# Designing a minibinder for a HIT family protein

The target is a HIT family protein from Aestuariimicrobium.

Target sequence: MSMEGCIFCRIVKGDVPAREVFRDDTAVAFLDLSPKSPGHTLVVPTTHTENLTSEPAGLALMADAVTTVARTITDRLGASGVTAQINSGAAAGQEVFHLHVHLIPRYQPGQSPRGGPDEMLTQLLGS

Starting binder sequence: GLKEKFESILAMAERIIEMIKDGGKKSFSSSELKSIFEYLLIMFRRVVKELAKDDDDDDDEDARLLSRIKKLLEELKKLIKARQ

Predicted starting complex, target first:
């Protein structure tokens, strides 16, 4: 299900550009525009669901994608850990009402990869 | 860093403006352009909020980056208006 006024639905459809790191039938993952750390990635279900408590259960639908992207971040950016965060509802700080998991890489001092978002995209896409 | 966040917002805004001006197959409805503008504004507000908390000595560079983002957001707003 897609909503015309939803920016993440448009990214899923390919109508709005994003720095995509993963795509399959269940989910699209792309770099956050205001990253908390290098490689901060959003994973969104291809079916529009508003948040964690909405139907259909979007997190369940994309669970494999979330795990795959988190592993890619660890393997290709050298992250020592990944914070997975969901802001469900406006009271929790949700501002875009299409479910998204924040995958926020955590680095030891001196291990943070160099470069801007294009360099992060290149590394995450690999060969 | 704040520079990387500003550059991410700038890059997306620039790409959207180029797509609108290019007139290719990716035409945007008024609703879509409004959603894009609102999303960019949300991201810009997040960076501004971080700037207010970060009492850093690079105030002149921050002002330049803010001015550039505001310019691009105004250009996008004009393009949305021109389609009405």

All structures here are predictions, and every binding outcome is computed from them rather than measured.

## Round 1

Problem: Binder Tyr39 rests against target Ile7, Phe8, Leu33 and Val96, and binder Ile42 against target Glu95. What does Tyr39Val + Ile42Tyr do?

Solution: The modelled interface deteriorates sharply, with no reliable pose, so the starting design remains the current lead. Valine may be too small for that hydrophobic patch, though Tyr42 could also contribute.

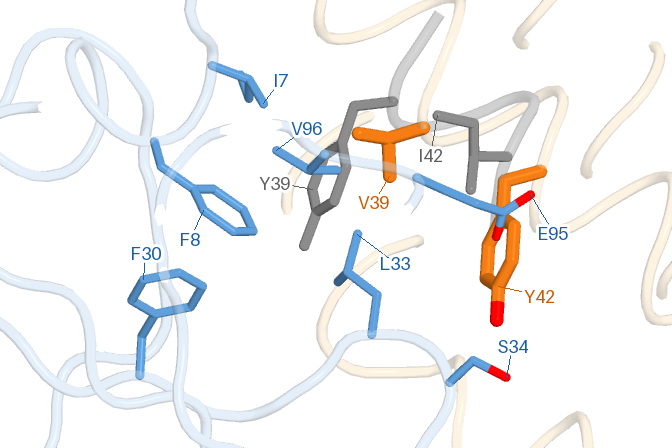
Tyr39Val + Ile42Tyr overlaid on the earlier pose, with old side chains gray, new ones orange, and target residues including Ile7, Phe8 and Glu95 blue. Only one of the repeated predictions is pictured each time, with dashes for its possible hydrogen bonds; some don't hold up in repeat predictions, and the text doesn't count them.

## Round 2

Problem: Binder Ser8 touches target Leu33, and binder Arg46 forms a salt bridge with target Glu95. How does Ser8Asn + Arg46Asn fare?

Solution: It underperforms in silico. Asn8 hydrogen-bonds to the target's Arg19 and Leu33 backbone, but Asn46 scarcely reaches Glu95. The lost salt bridge may outweigh the gains here.

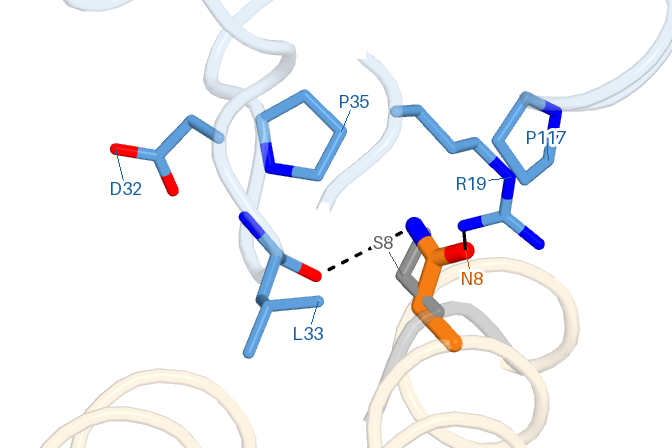
Ser8Asn beside target Arg19, Leu33 and Pro117.

## Round 3

Problem: Binder Ser35 hydrogen-bonds to the target's Gly5 backbone, while binder Val47 grazes target Ser34. What follows from Ser35Thr + Val47Ser?

Solution: The modelled interface improves, making this the current lead. Thr35 nestles against target Gly5, Cys6 and Ile7, Ser47 hydrogen-bonds to Ser34, and binder Lys26 gains a salt bridge to target Asp15. Threonine's extra methyl, the hydroxyl at 47, or both may help.

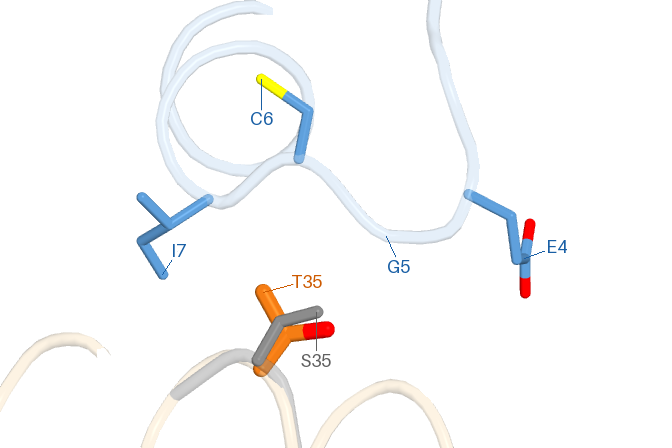
Ser35Thr beside target Gly5, Cys6 and Ile7.

## Round 4

Problem: Lys5, on the binder's first helix, lies against target Ser34 and Pro35. What happens with Lys5Asn?

Solution: Predicted binding is reduced. Asn5 keeps Ser34 but loses Pro35, probably because it lacks lysine's long carbon chain.

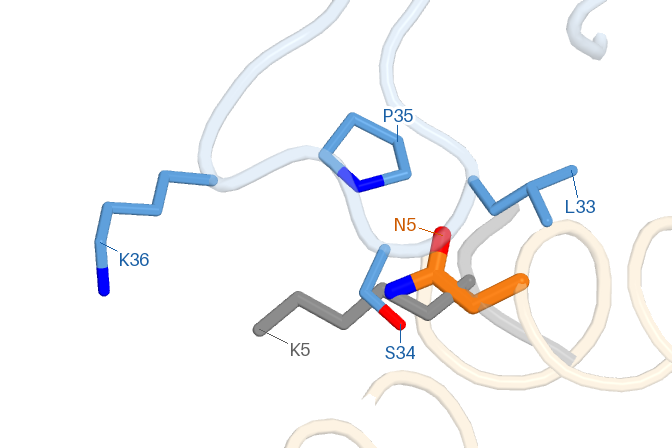
Lys5Asn near target Ser34 and Pro35.

## Round 5

Problem: Binder Arg46 now only brushes target Asp32, Ser34 and His102; binder Asp55 and Arg68 make no lasting target contact. How does Arg46His + Asp55Pro + Arg68Glu compare?

Solution: It is inferior by the score. His46 hydrogen-bonds to target Glu95, but binder Met19 leaves target Pro17, and binder Glu32 trades one like-charged neighbor, target Asp15, for another, target Glu4. No single cause stands out.

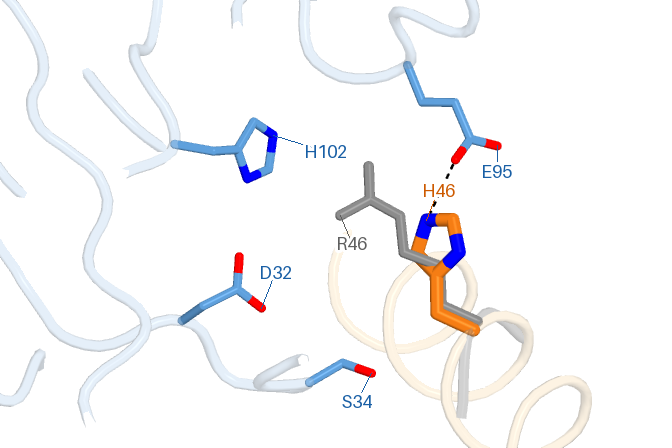
Arg46His among target Asp32, Ser34, Glu95 and His102.

## Round 6

Problem: Binder Ser47 hydrogen-bonds to target Ser34. What is the effect of Ser47Asp?

Solution: The modelled interface deteriorates. Asp47 keeps the bond, so the contacts offer no explanation; partly burying a charge may be costly.

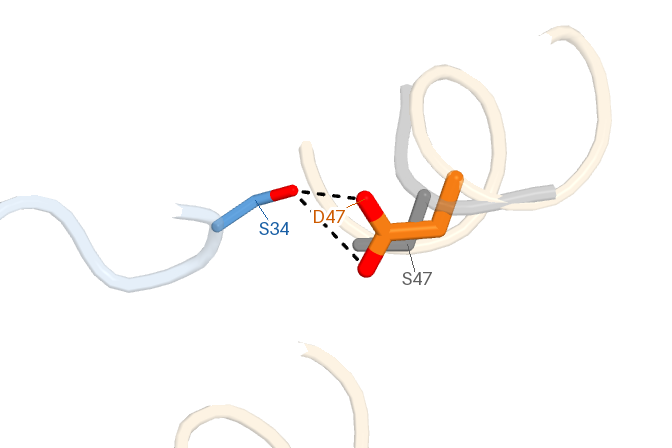
Ser47Asp beside target Ser34.

## Round 7

Problem: Binder Ile9 skims target Leu33, and binder Ile36 sits against target Val16. What comes of Ile9Met + Ile36Leu?

Solution: Predicted binding is greatly reduced, and no dependable pose emerges. Both replacements are hydrophobic, which suggests that side-chain shape matters, at the interface or between the binder's helices.

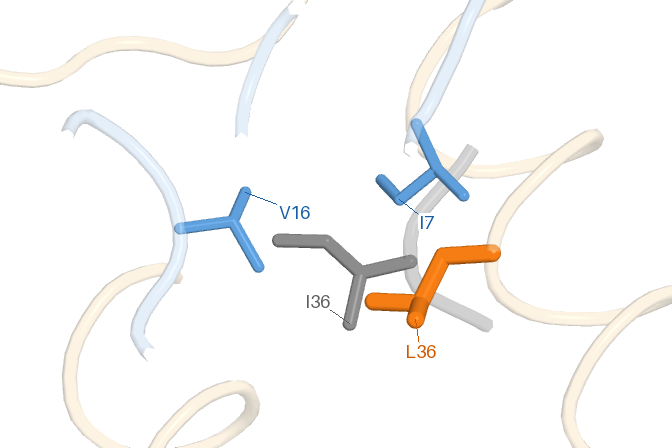
Ile36Leu near target Ile7 and Val16.

## Round 8

Problem: Binder Glu7 lightly touches target Gly116 and Pro117, and binder Phe28, in a loop, grazes target Asp15. How does Glu7Lys + Phe28Val perform?

Solution: It underperforms badly in silico, leaving the binder's placement uncertain. Such faint contacts do not explain this; the charge reversal or lost aromatic support for the loop might.

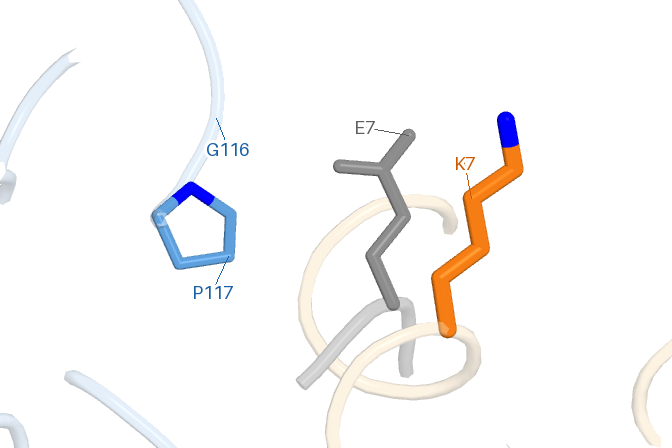
Glu7Lys near target Gly116 and Pro117.

## Round 9

Problem: Binder Lys5 contacts target Ser34 and Pro35, while binder Glu7 just reaches target Gly116 and Pro117, and binder Leu40 skims target Leu33. What about Lys5Leu + Glu7Gln + Leu40Asp?

Solution: The variant is far inferior by the score and has no trustworthy pose. Asp40 may put a charge in the binder's core, though its effect is not isolated.

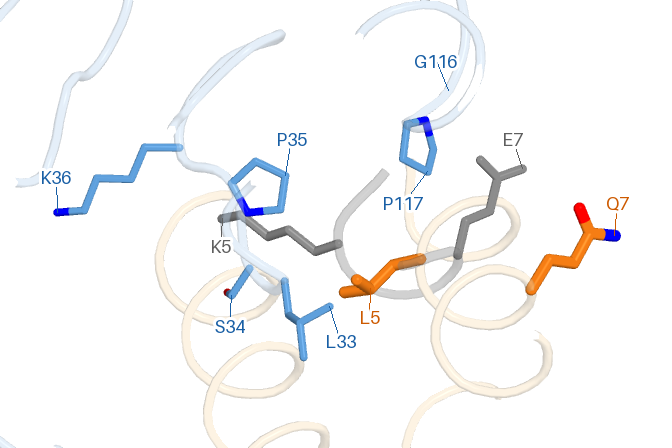
Lys5Leu + Glu7Gln overlaid on the earlier pose, near target Ser34, Pro35 and Pro117.

## Round 10

Problem: Binder Ile16 leans on target Pro17, and binder Ser29 has no regular target partner. What does Ile16Trp + Ser29Asn bring?

Solution: Predicted binding is reduced. Trp16 covers target Val16 and Pro17 and hydrogen-bonds to the latter's backbone, while Asn29 brushes target Glu4. The bulky ring may shift the binder, whose Ser8 loses target Leu33 and whose Lys26 loses its salt bridge.

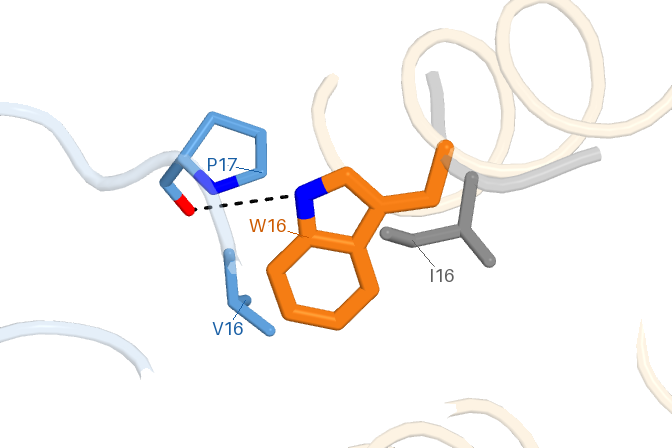
Ile16Trp beside target Val16 and Pro17.

## Round 11

Problem: Binder Tyr39 occupies the hydrophobic patch around target Phe8, and binder Ser47 hydrogen-bonds to target Ser34. How does Tyr39Met + Ser47Glu fare?

Solution: The modelled interface deteriorates severely, with no convincing placement. Flexible methionine may substitute poorly for a flat ring, and an acid at 47 was already unfavorable in round 6.

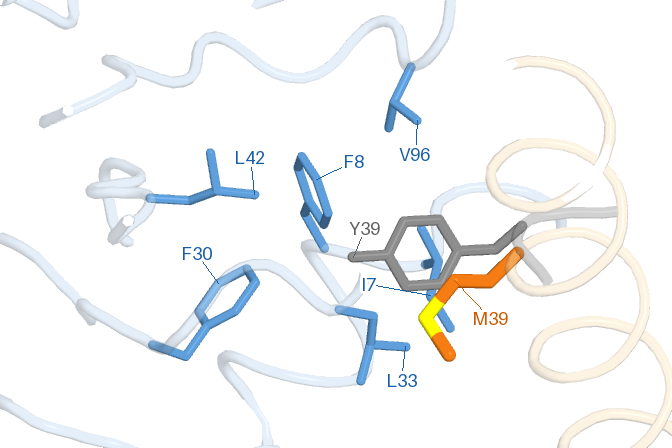
Tyr39Met among target Ile7, Phe8, Leu33 and Val96.

## Round 12

Problem: Binder Ser8 sits against target Leu33. What does Ser8His do?

Solution: It outperforms the current lead in silico and replaces it. His8 contacts target Leu31, Leu33, Pro35 and Pro117 and hydrogen-bonds to the target's Asp32 backbone; binder Glu50 also gains a salt bridge to target Lys36. The polar ring probably fills space that serine leaves empty.

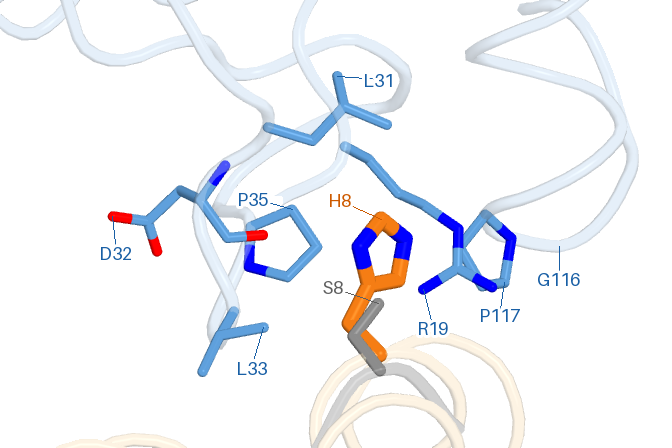
Ser8His among target Leu31, Asp32, Leu33, Pro35 and Pro117.

## Round 13

Problem: Binder Lys26 forms a salt bridge with target Asp15, which binder Phe28 grazes. Binder Arg46 touches target Ser34 and pairs with target Glu95. What follows from Lys26Asn + Phe28Leu + Arg46Tyr?

Solution: Predicted binding is sharply reduced, and the pose is unreliable. Removing positive charges opposite target acids is a plausible cause, as is losing the Phe28 ring.

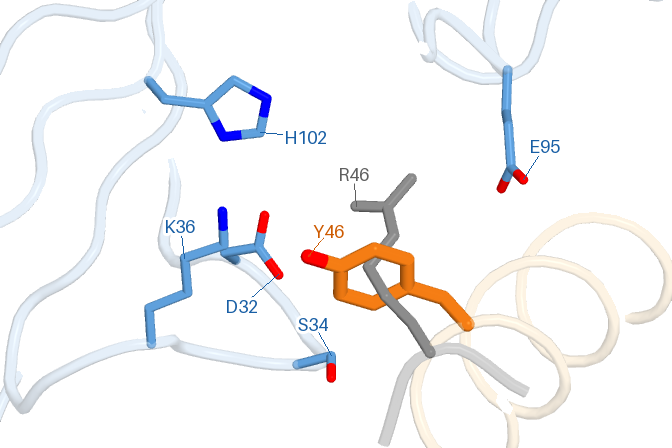
Arg46Tyr near target Asp32, Ser34 and Glu95.

## Round 14

Problem: Binder Lys5 now only skims target Leu33, while binder Met43 lies on target Leu33 and Ser34. How does Lys5Asn + Met43His compare?

Solution: It is inferior by the score. Asn5 touches Ser34, and His43 hydrogen-bonds to it while keeping Leu33. Looser packing along the first helix may be responsible: binder His8, Ile9 and Met12 lose target Leu31, Leu33 and Pro17, respectively.

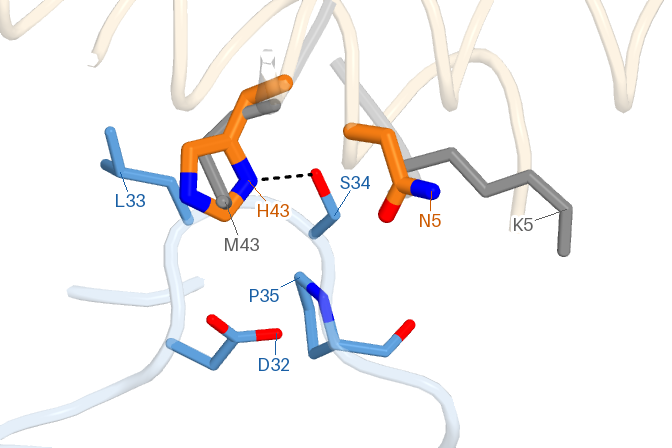
Lys5Asn + Met43His near target Leu33, Ser34 and Pro35.

## Round 15

Problem: Met19, on the binder's first helix, rests on target Pro17. What happens with Met19Arg?

Solution: The variant underperforms by a wide margin in silico. Arg19 hardly reaches target Asp15 or Pro17, and binder Met12 loses Pro17, although binder Phe28 gains it. The proline ring appears to prefer a nonpolar neighbor here.

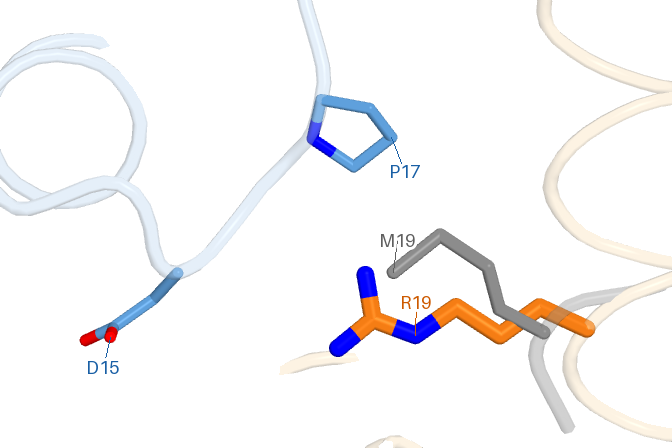
Met19Arg near target Asp15 and Pro17.

## Round 16

Problem: Binder Met12 contacts target Pro17 and Leu33. Binder Glu32 forms a salt bridge with target Arg10 but lies near the like-charged target Asp15. What comes of Met12Tyr + Glu32Thr?

Solution: Predicted binding is improved, and both changes carry forward. Tyr12 keeps methionine's contacts and adds a hydrogen bond to the Pro17 backbone, while Thr32 hydrogen-bonds to Arg10. The added backbone bond, relief of charge repulsion, or both could account for the gain.

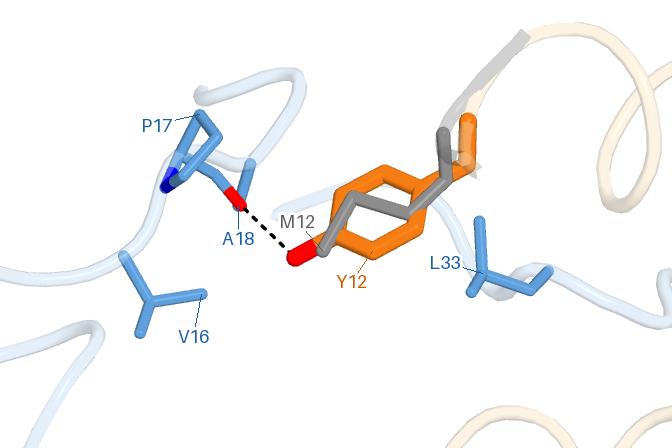
Met12Tyr beside target Pro17 and Leu33.

## Round 17

Problem: Binder His8 bonds to the target's Asp32 backbone and touches target Leu33, Pro35 and Pro117. Binder Met43 also meets Leu33, and binder Arg46 forms a salt bridge with Asp32. How does His8Asn + Met43His + Arg46Asn perform?

Solution: It is superior by the score and becomes the current lead. Asn8 hydrogen-bonds to the target's Arg19 and Leu33 backbone, His43 to target Ser34, and Asn46 to target Glu95. Each appeared in an underperforming variant in round 2 or 14, so their value probably depends on the combination or on surroundings such as binder Tyr12.

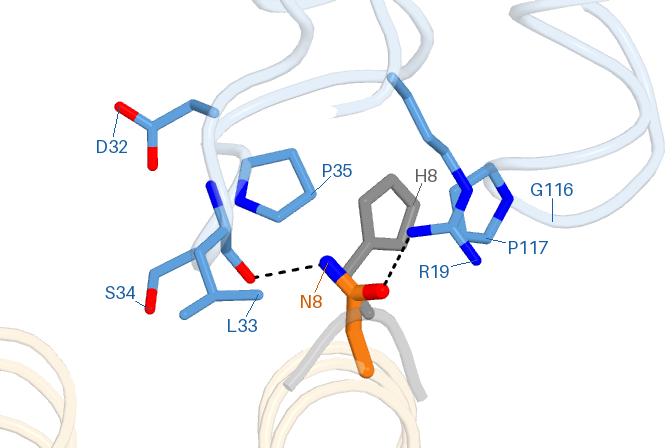
His8Asn among target Arg19, Asp32, Leu33 and Pro117.

## Round 18

Problem: Binder Lys5 lies against target Ser34 and Pro35, binder Asp22 has no persistent target contact, and binder Ser31 hydrogen-bonds to target Arg10. What does Lys5Asn + Asp22Arg + Ser31Glu do?

Solution: Predicted binding is essentially unchanged, and the current lead stays. Asn5 keeps only Ser34, and Glu31 merely brushes Arg10. Binder Ile9 gains target Leu33 as binder Tyr39 loses it. The contacts leave unclear why the losses are tolerated.

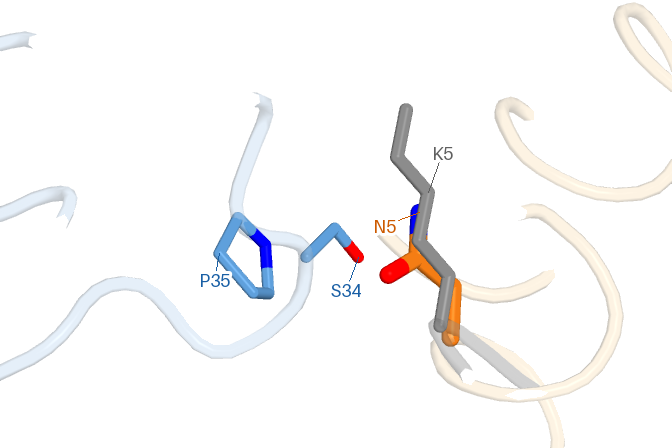
Lys5Asn beside target Ser34 and Pro35.

## Round 19

Problem: Binder Tyr39 still contacts target Ile7, Phe8, Leu33 and Val96, and binder Ile42 target Glu95. What results from Tyr39Val + Ile42Trp?

Solution: The modelled interface deteriorates greatly, with no credible pose. As in round 1, a ring at 42 apparently cannot replace the one at 39, and may itself crowd the interface.

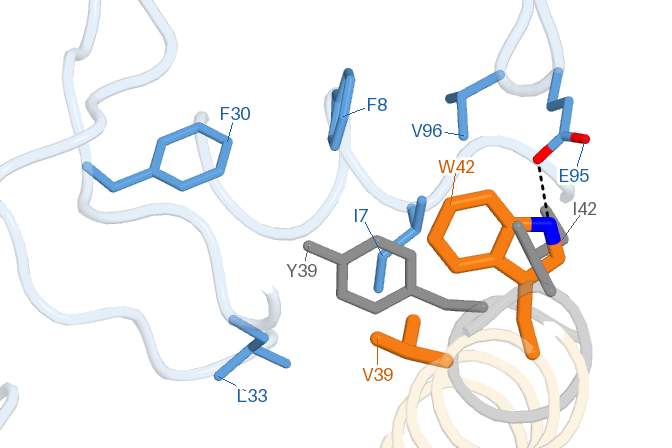
Tyr39Val + Ile42Trp overlaid on the earlier pose, near target Ile7, Phe8, Glu95 and Val96.

## What this target wants

The best design comes from round 17 and is far superior to the start by the score. It carries Ser8Asn + Met12Tyr + Glu32Thr + Ser35Thr + Met43His + Arg46Asn + Val47Ser.

Final binder sequence: GLKEKFENILAYAERIIEMIKDGGKKSFSSSTLKTIFEYLLIHFRNSVKELAKDDDDDDDEDARLLSRIKKLLEELKKLIKARQ

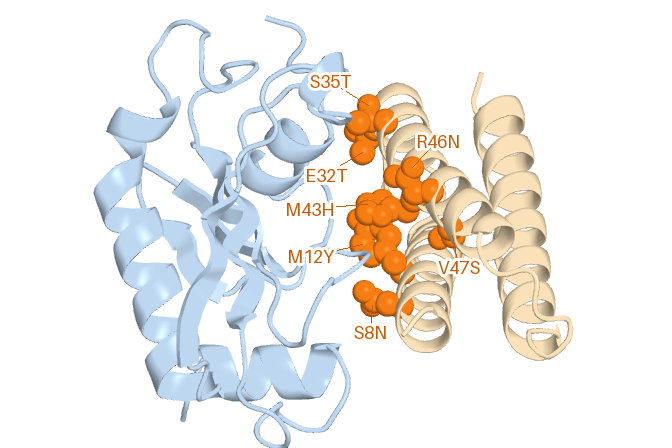
The final complex, with the target pale blue, the binder pale orange, and side chains that differ from the start as orange spheres.

The predictions favor a hydrophobic center. Binder Tyr39 covers target Ile7, Phe8, Leu33 and Val96, binder Ile36 meets target Val16, and binder Tyr12, Ile16, Met19 and Phe28 gather around target Pro17.

Around that center, they favor neutral polar side chains, supported as combinations: binder Asn8, His43 and Asn46 hydrogen-bond to target Arg19, Ser34 and Glu95, respectively, binder Ser31 and Thr32 bond to target Arg10, and binder Thr35 fits against target Cys6 and Ile7. A long side chain at binder position 5 appears useful for reaching target Pro35.

In the binder, the predictions argue most directly against arginine at 19 and aspartate at 47. Combined changes also suggest avoiding loss of the rings at 28 and 39, aromatic bulk at 42, an acid at 40, and reshaping Ile9 and Ile36 together.